The target is the flagellar protein FliT from Amphritea: MFEIIRQAFELTKQMLAAVEQNNWDEVQRLQLARQQLMQQSETLPAPTDKPTSERISQLVIAMQEMNTHIAPLLQQRRQALIKESLQNNKGRKMAKAYKTP

The starting antibody Fv, numbered sequentially along its heavy (H:) and light (L:) chains, with unprefixed residues denoting the target: VH: QVQLQQSGAELVRPGTSVKVSCKASGYTTDDFLYEWIKQRPGQGLEWIGVIFAGSPFINYNEKFRVKATLTADKSSSTAYMQLSSLTSDDSAVYFCARGLFKYWGQGTLVTVSA VL: DIVMTQAAPSVPVTPGESVSISCRSSKSLVDSDGNTRLFWFLQRPGQSPQVLIYRGSNRASGVPDRFSGSGSGTAFTLRISRVEAEDVGVYYCMQAVDATFTFGSGTRLEIK

In silico complex, binder last:
């Protein structure tokens, strides 16, 4: 479990950097990769020792803090794409871009 | 707007169990944490534990490890806390929170009465 | 567990003036990444708590800039400038350095 959470943390760091650079294709790729890692963790046993639980907790806290910066920018981006699609009347391909897993 | 709606007040007898629900709506998929907090009448806040959405990782305050059982249903965006072997010391308001305490439910009053 | 101490159970203040609320920890709250894992919360009468400050000094979204957090290591301060009537409530510090989060006992802000 620790290694999967550590990898998810590293992907979250990359997502924050990509968001700050407006690299939305990279943000989407990283979000999907992180989602797959978290799905894999659902099949793993919970850690049994306190030192490992503390390390995981610290990683998840750091991930949540980065998400407070990432999530509003993703929301603003989704809203901008919806507004553009409505103005252009070409919205079917844009509707696929708005779907989340 | 993320909103957390908790289940209603409970009046229960000693030695029984109660299950409190916390349903999230309007949240982003990037939030991982549901936190649970106890507040006895006129008292301070006490952290019960955290459950990570999409992970089997649950972290309890050892004081509550036997008393509380945390679960989550990712498909319904609902977290649950079950309290077992209730005593008068368990009479309190119980809060859920999400996103590292960014969003809070309204609280659920549990009253344990003989 | 890390013990969080708020020595003052209440602090009186005159509206428009500034006040400081103190919190001490039994252990350093600096994490391996160099961040201070300290939160400040406000609970207004009859309401759920709300986060004011995270990482010792960062204001949560929507929190006025008259709230500021400072300190590091084991000693922390929440400063409230130009206190308003809506600031009445109980202020809690909380550590999130180890796996078990712990709150201080709370400090009630009273308007004189």
């Amino acid at each position: 479990m620790f290694e999967i959470i550590r990898q998810a943390f590293e992907l979250t760091k990359q997502m924050l950097a990509a968001v700050e650079q407006n690299n939305w294709d990279e943000v989407q790729r990283l979000q999907l990769a992180r989602q797959q890692l978290m799905q894999q963790s659902e099949t793993l046993p919970a850690p049994t020792d306190k030192p490992t639980s503390e390390r995981i907790s610290q990683l998840v806290i750091a991930m949540q803090e980065m998400n407070t910066h990432i999530a509003p920018l993703l929301q603003q981006r989704r809203q901008a794409l919806i507004k553009e699609s409505l103005q252009n009347n070409k919205g079917r391909k844009m509707a696929k871009a708005y779907k989340t897993p | 707007q993320v909103q957390l709606q908790q289940s209603g007040a409970e009046l229960v007898r000693p030695g029984t169990s109660v299950k409190v629900s916390c349903k999230a709506s309007g949240y982003t998929t990037d939030d991982f944490l549901y936190e649970w907090i106890k507040q006895r009448p006129g008292q301070g806040l006490e952290w019960i534990g955290v459950i990570f959405a999409g992970s089997p990782f649950i972290n309890y305050n050892e004081k509550f490890r036997v008393k509380a059982t945390l679960t989550a249903d990712k498909s319904s965006s609902t977290a649950y806390m079950q309290l077992s072997s209730l005593t008068s010391d368990d009479s309190a308001v119980y809060f859920c929170a999400r996103g590292l305490f960014k969003y809070w439910g309204q609280g659920t009053l549990v009253t344990v009465s003989a | 567990d890390i013990v969080m101490t708020q020595a003052a159970p209440s602090v009186p203040v005159t509206p428009g003036e500034s006040v400081s609320i103190s919190c001490r920890s039994s252990k350093s709250l600096v994490d391996s990444d160099g961040n201070t894992r300290l939160f400040w919360f406000l609970q207004r009468p009859g309401q759920s708590p709300q986060v004011l400050i995270y990482r010792g000094s960062n204001r949560a979204s929507g929190v006025p800039d008259r709230f500021s957090g400072s300190g590091s290591g084991t000693a922390f301060t929440l400063r409230i400038s130009r206190v308003e009537a809506e600031d009445v409530g109980v202020y809690y510090c909380m550590q999130a350095v180890d796996a078990t989060f712990t709150f201080g006992s709370g400090t009630r802000l009273e308007i004189k």

All structures and changes in binding described here were predicted by computation, and none was measured.

The first variant, H:G54L, replaced a CDR-H2 glycine that only grazed M38, S41 and E42. It was predicted to improve binding and became the incumbent. The leucine rested against M38, probably burying hydrophobic surface that glycine, with no side chain, had left uncovered.

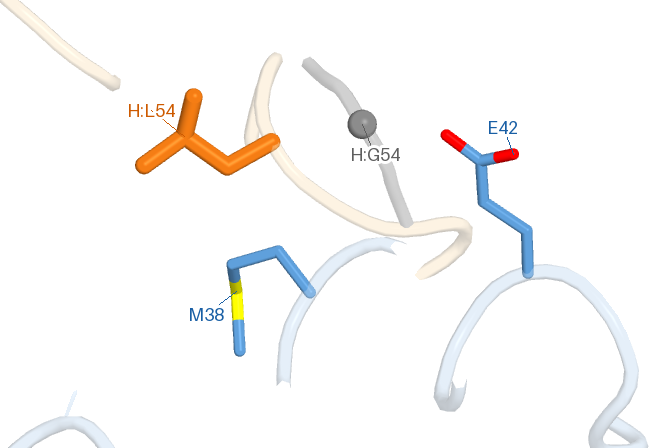
H:G54L beside M38 and E42, with the old residue in gray, the new in orange and the target's residues in blue. In every panel, a dashed line is a polar contact in that particular model; the description keeps to bonds found in a majority of the models.

Next came H:D31E/H:L54F/H:S55V/L:D31L. In CDR-H1, H:D31 had hydrogen-bonded to Q64. In CDR-H2, H:L54 had met M38, and H:S55 had brushed I5, M38 and S41. L:D31, in CDR-L1, had no stable contact. Predicted binding improved again, and all four mutations were kept. H:F54 reached I5, M38, E42, V60 and M63, with a backbone hydrogen bond to S41, while H:V55 covered M1 and I5. H:E31 lost its hydrogen bond and L:L31 stayed unengaged. The better filling of a largely hydrophobic patch is the likeliest explanation, although no mutation was tested alone.

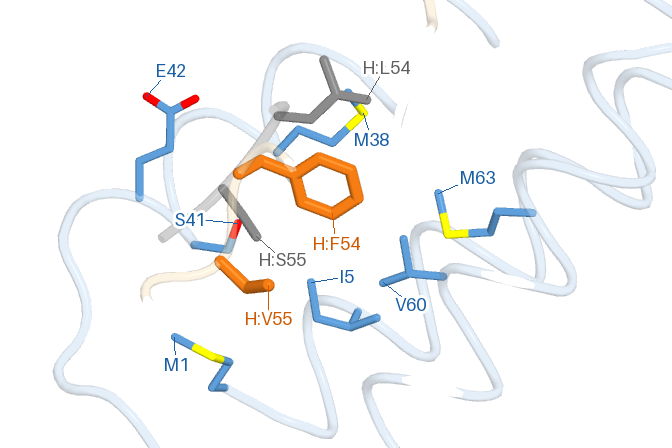
H:L54F and H:S55V with M1, I5, M38, S41, E42, V60 and M63.

H:F52Y/H:F54G/H:I58K/L:L31D altered that phenylalanine and its CDR-H2 neighbor H:F52, which lay against S57, V60 and I61, along with two residues lacking steady contacts. This variant was predicted to impair binding severely. H:Y52 kept only V60, H:G54 merely skimmed the surface, and neither new charge found a partner. Emptying the hydrophobic patch plausibly accounted for much of the loss.

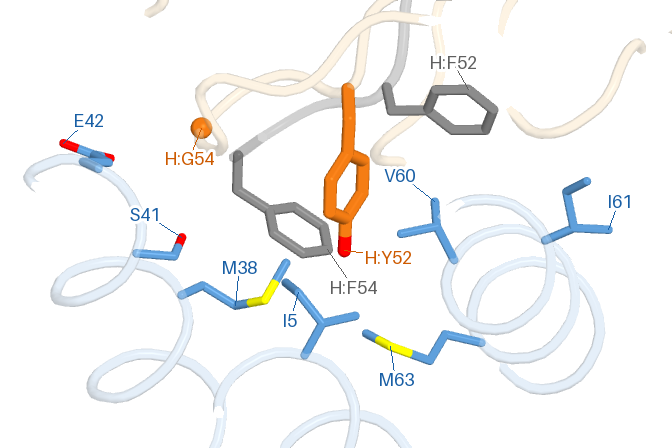
H:F54G and H:F52Y with I5, M38, S41, E42, V60, I61 and M63.

H:L33F/H:F52Y/H:F54G/H:V55N repeated two of those mutations, also replacing the valine on M1 and I5 and a CDR-H1 leucine that touched V60, I61 and Q64. The prediction was impaired binding. The antibody shifted, H:F33 lost I61, H:Y52 moved to M38, and H:N55 hydrogen-bonded to S41 beside E42. That polar contact apparently could not make up for the missing nonpolar ones.

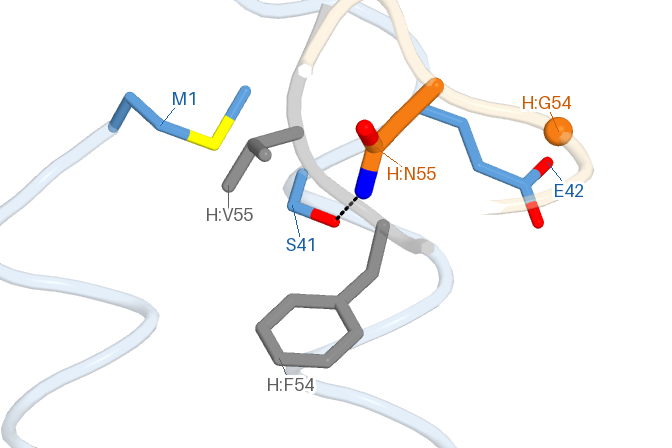
H:F54G and H:V55N with M1, S41 and E42, the old binder laid onto the new pose.

H:P56L changed only the CDR-H2 proline that sat against M1 and A46. Predicted binding was sharply impaired. The leucine hardly reached M1, and H:F54 lost I5. Proline restricts the backbone, so it may have held the loop in a shape that presented its neighbors to the target.

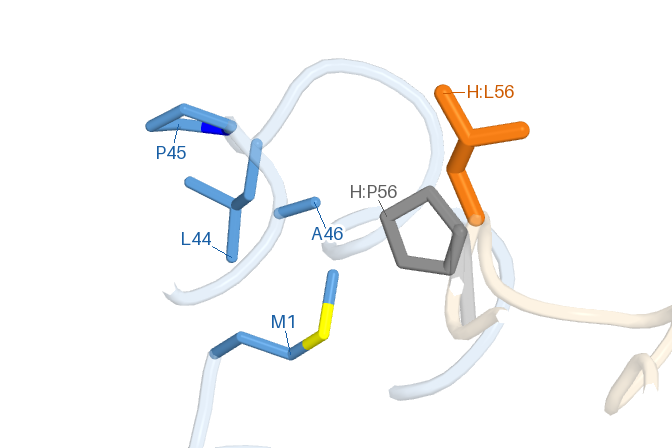
H:P56L with M1, L44, P45 and A46.

In H:Y27R/H:L33I/H:F57H/L:R37K, the CDR-H1 tyrosine had lightly touched Q75 and R78, H:L33 had spanned V60, I61 and Q64, and H:F57 of CDR-H2 had met P47, S53 and I56. L:R37, in CDR-L1, had contacted I61, hydrogen-bonded to Q58 and formed a salt bridge with E65. Together the mutations were predicted to impair binding. H:R27 had no steady partner, H:I33 retained only Q64, and L:K37 only E65. H:H57 gave up P47 and I56 while hydrogen-bonding to S57. Reduced hydrophobic contact may have been responsible.

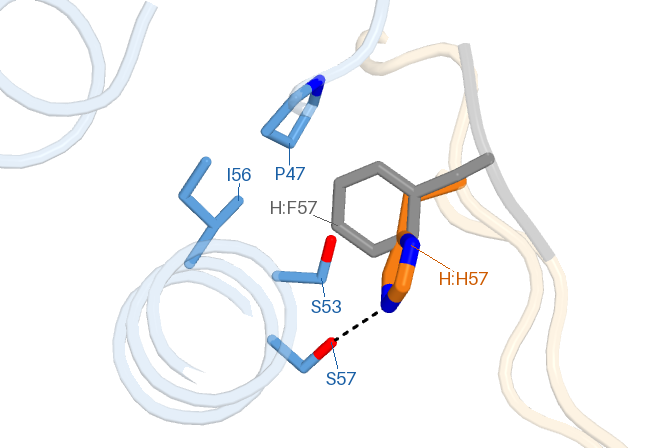
H:F57H with P47, S53, I56 and S57.

H:T29F/H:L33T/L:R37Q/L:D98E revisited H:L33 and L:R37. It also changed an unengaged CDR-H1 threonine and a CDR-L3 aspartate with a backbone hydrogen bond to Q58. The combination was predicted to improve binding and became the incumbent. In a shifted pose, H:T33 made a backbone hydrogen bond to Q64, H:Y27 settled against A71 and P72, and H:D30 gained a backbone hydrogen bond to R34. L:Q37 kept the bond to Q58 without the salt bridge, H:F29 made no steady contact, and L:E98 lay near the like-charged E54. Because the local changes were mixed, the benefit may have come from the overall reseating.

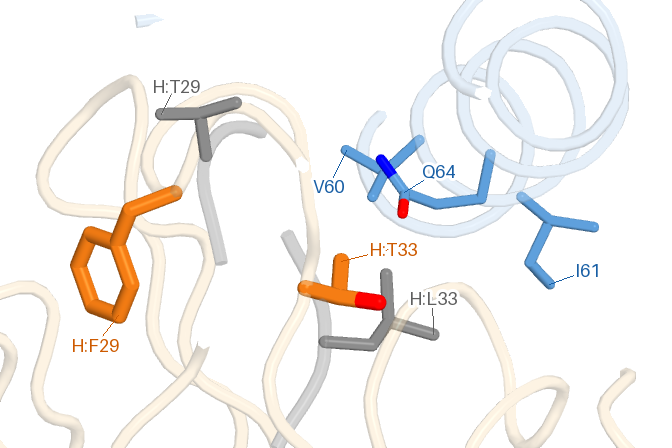
H:L33T and H:T29F with V60, I61 and Q64.

H:F101Y added a hydroxyl to a CDR-H3 residue with no lasting target contact. Predicted binding was essentially unchanged, and the incumbent stayed. The tyrosine was equally unengaged, which presumably left the hydroxyl nothing to contribute.

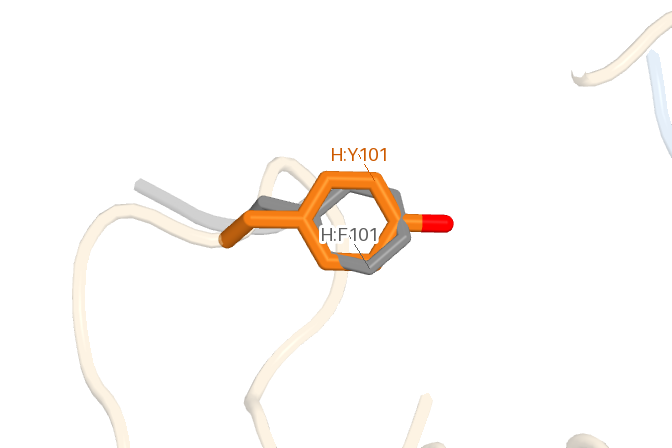
H:F101Y, with no target residue close enough to be drawn.

H:T33A/H:F54G/L:Q37E/L:V97R replaced the threonine at Q64, the phenylalanine now nestled among A8, R34, L37 and M38, and two residues hydrogen-bonded to Q58, the CDR-L3 valine through the backbone. A large impairment of binding was predicted. H:A33 and L:R97 preserved the backbone bonds, but L:E37 lost its hydrogen bond and H:G54 left the patch nearly bare. H:D30 also ceded its R34 salt bridge to H:E31. Removing the ring was again a likely contributor.

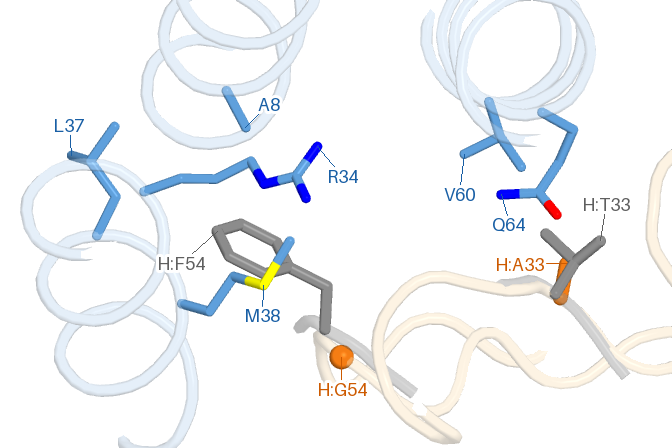
H:F54G and H:T33A with A8, R34, L37, M38, V60 and Q64.

Before H:Y27W/H:T33H/H:F57M/L:Q37F, the tyrosine had lain along A71, P72 and Q75, and the phenylalanine against P47, I56, S57 and V60. The threonine and glutamine had bonded to Q64 and Q58. These mutations were predicted to impair binding greatly. The pose moved, both hydrogen bonds disappeared, H:W27 contacted L74, Q75 and R78, and H:M57 lost V60. The added bulk may have displaced the antibody from a better fit.

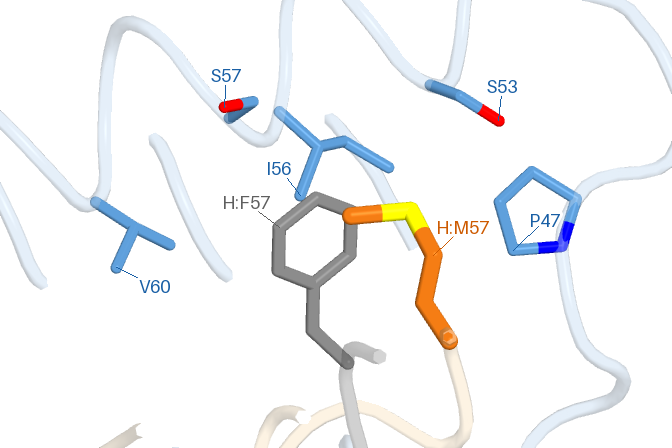
H:F57M with P47, S53, I56, S57 and V60.

L:L31Y exchanged a leucine that by now leaned on Q58. It made no appreciable difference to predicted binding and was not kept. Tyrosine touched the same residue, suggesting that the larger ring found nothing more to grip.

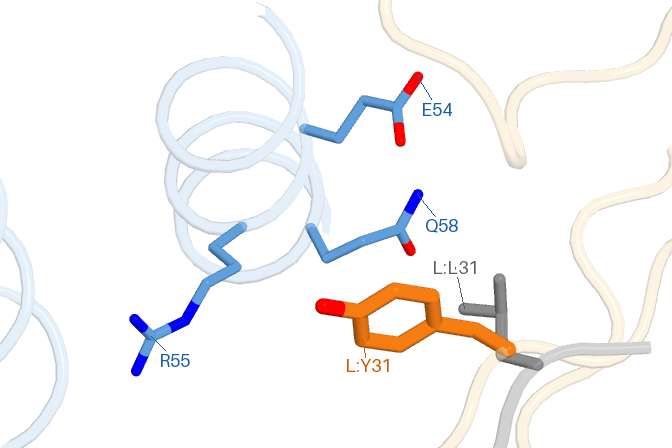
L:L31Y with the target's E54, R55 and Q58.

H:T33S/H:F52M/H:V55Q/L:A99N changed the threonine at Q64, the ring against I5, V60 and M63, and the valine against M1, I5 and S41. The CDR-L3 alanine had a backbone hydrogen bond to E54. Binding was predicted to be heavily impaired. H:S33 kept only its backbone bond, H:M52 lost I5 and M63, and H:Q55 lost M1. New hydrogen bonds from H:Q55 to S41 and L:N99 to S53 seemingly failed to compensate, perhaps because such groups bond about as well to water.

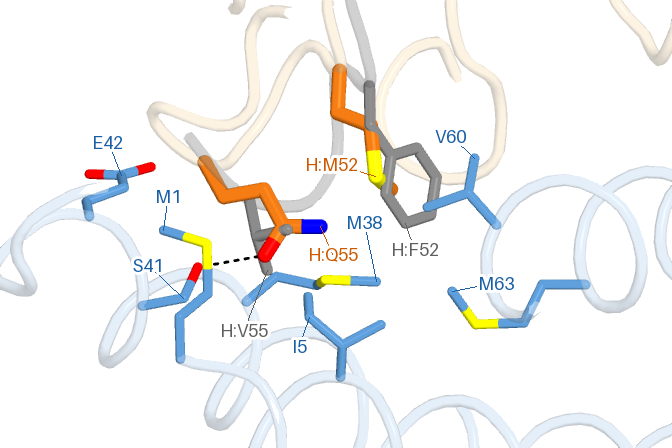
H:V55Q and H:F52M with M1, I5, M38, S41, E42, V60 and M63.

H:T33S/H:F52Y/H:F54W/L:V97N enlarged both rings on the hydrophobic patch and altered the residues with backbone bonds to Q64 and Q58. This set was predicted to impair binding. The backbone bonds survived, but H:Y52 traded I5 and M63 for a hydrogen bond to S57, and H:W54 touched M38 and M63 without reaching A8 or L37. Shape therefore seemed to matter as well as aromatic character.

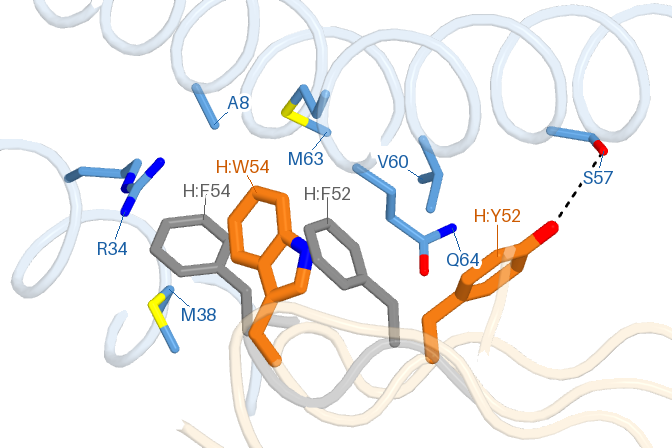
H:F54W and H:F52Y with A8, R34, M38, S57, V60, M63 and Q64.

H:F57I/H:G99N/L:Y54Q/L:E98Y replaced the ring between P47 and V60, a CDR-H3 glycine skimming Q64 and T68, a framework tyrosine against E65, and the glutamate near E54. The prediction was a major impairment of binding. H:I57 gained M1 but lost S57 and V60, H:N99 only brushed T68, L:Q54 lost contact, and H:D30 lost its bonds to R34. These losses presumably outweighed any relief from repulsion as L:Y98 settled against E54.

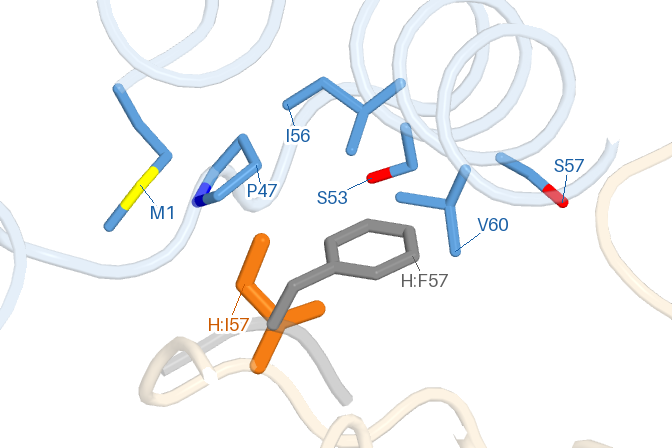
H:F57I with M1, P47, S53, I56, S57 and V60.

H:D30E/H:F54L/H:V55W/H:K102M changed the CDR-H1 aspartate paired with R34, the phenylalanine and valine on the hydrophobic patch, and a CDR-H3 lysine against T68. It was predicted to impair binding markedly. H:M102 kept T68, but H:E30 left R34 to H:E31, H:L54 held only M38, and H:W55 scarcely met S41 and E42. Tryptophan may have been too large for the valine's place, while leucine covered less than phenylalanine had.

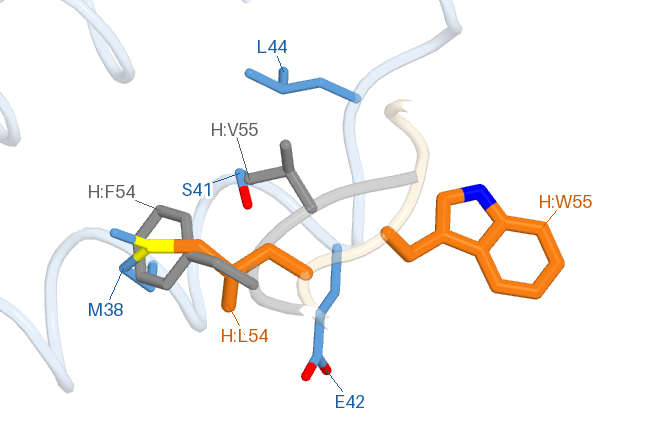
H:V55W and H:F54L with M38, S41, E42 and L44, the old binder laid onto the new pose.

The best design was thus the seventh variant, carrying H:T29F/H:D31E/H:L33T/H:G54F/H:S55V/L:D31L/L:R37Q/L:D98E relative to the start. It had a confidently modelled interface and was predicted to improve binding greatly over the starting antibody.

Its sequence was: VH: QVQLQQSGAELVRPGTSVKVSCKASGYTFDEFTYEWIKQRPGQGLEWIGVIFAFVPFINYNEKFRVKATLTADKSSSTAYMQLSSLTSDDSAVYFCARGLFKYWGQGTLVTVSA VL: DIVMTQAAPSVPVTPGESVSISCRSSKSLVLSDGNTQLFWFLQRPGQSPQVLIYRGSNRASGVPDRFSGSGSGTAFTLRISRVEAEDVGVYYCMQAVEATFTFGSGTRLEIK

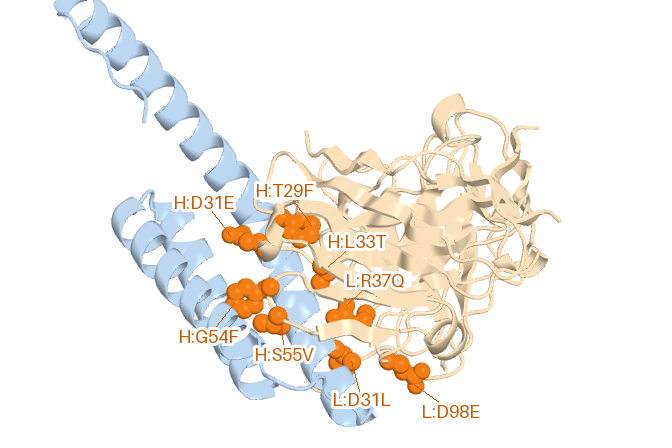
The final complex, with the target in pale blue, the binder in pale orange and side chains differing from the start as orange spheres.

For this target, the predictions favored a closely fitting hydrophobic CDR-H2. That meant H:F54 among A8, R34, L37 and M38, H:F52 against I5, V60 and M63, and H:F57 against P47, I56 and V60, with compact H:V55 and rigid H:P56 near M1. Around this core they favored acidic H:D30 at R34, small H:T33 at Q64, H:Y27 along A71 and P72, and light-chain hydrogen bonds to Q58, including one from L:Q37. Phenylalanine and tyrosine served equally at H:101, as did leucine and tyrosine at L:31.

The predictions argued against replacing the proline, reverting H:54 to glycine, putting tryptophan at H:54 or H:55, or trading nonpolar CDR-H2 contacts for hydrogen bonds. Only H:G54L and H:P56L shifted predicted binding as single mutations, so the other preferences remain inferences from combined changes.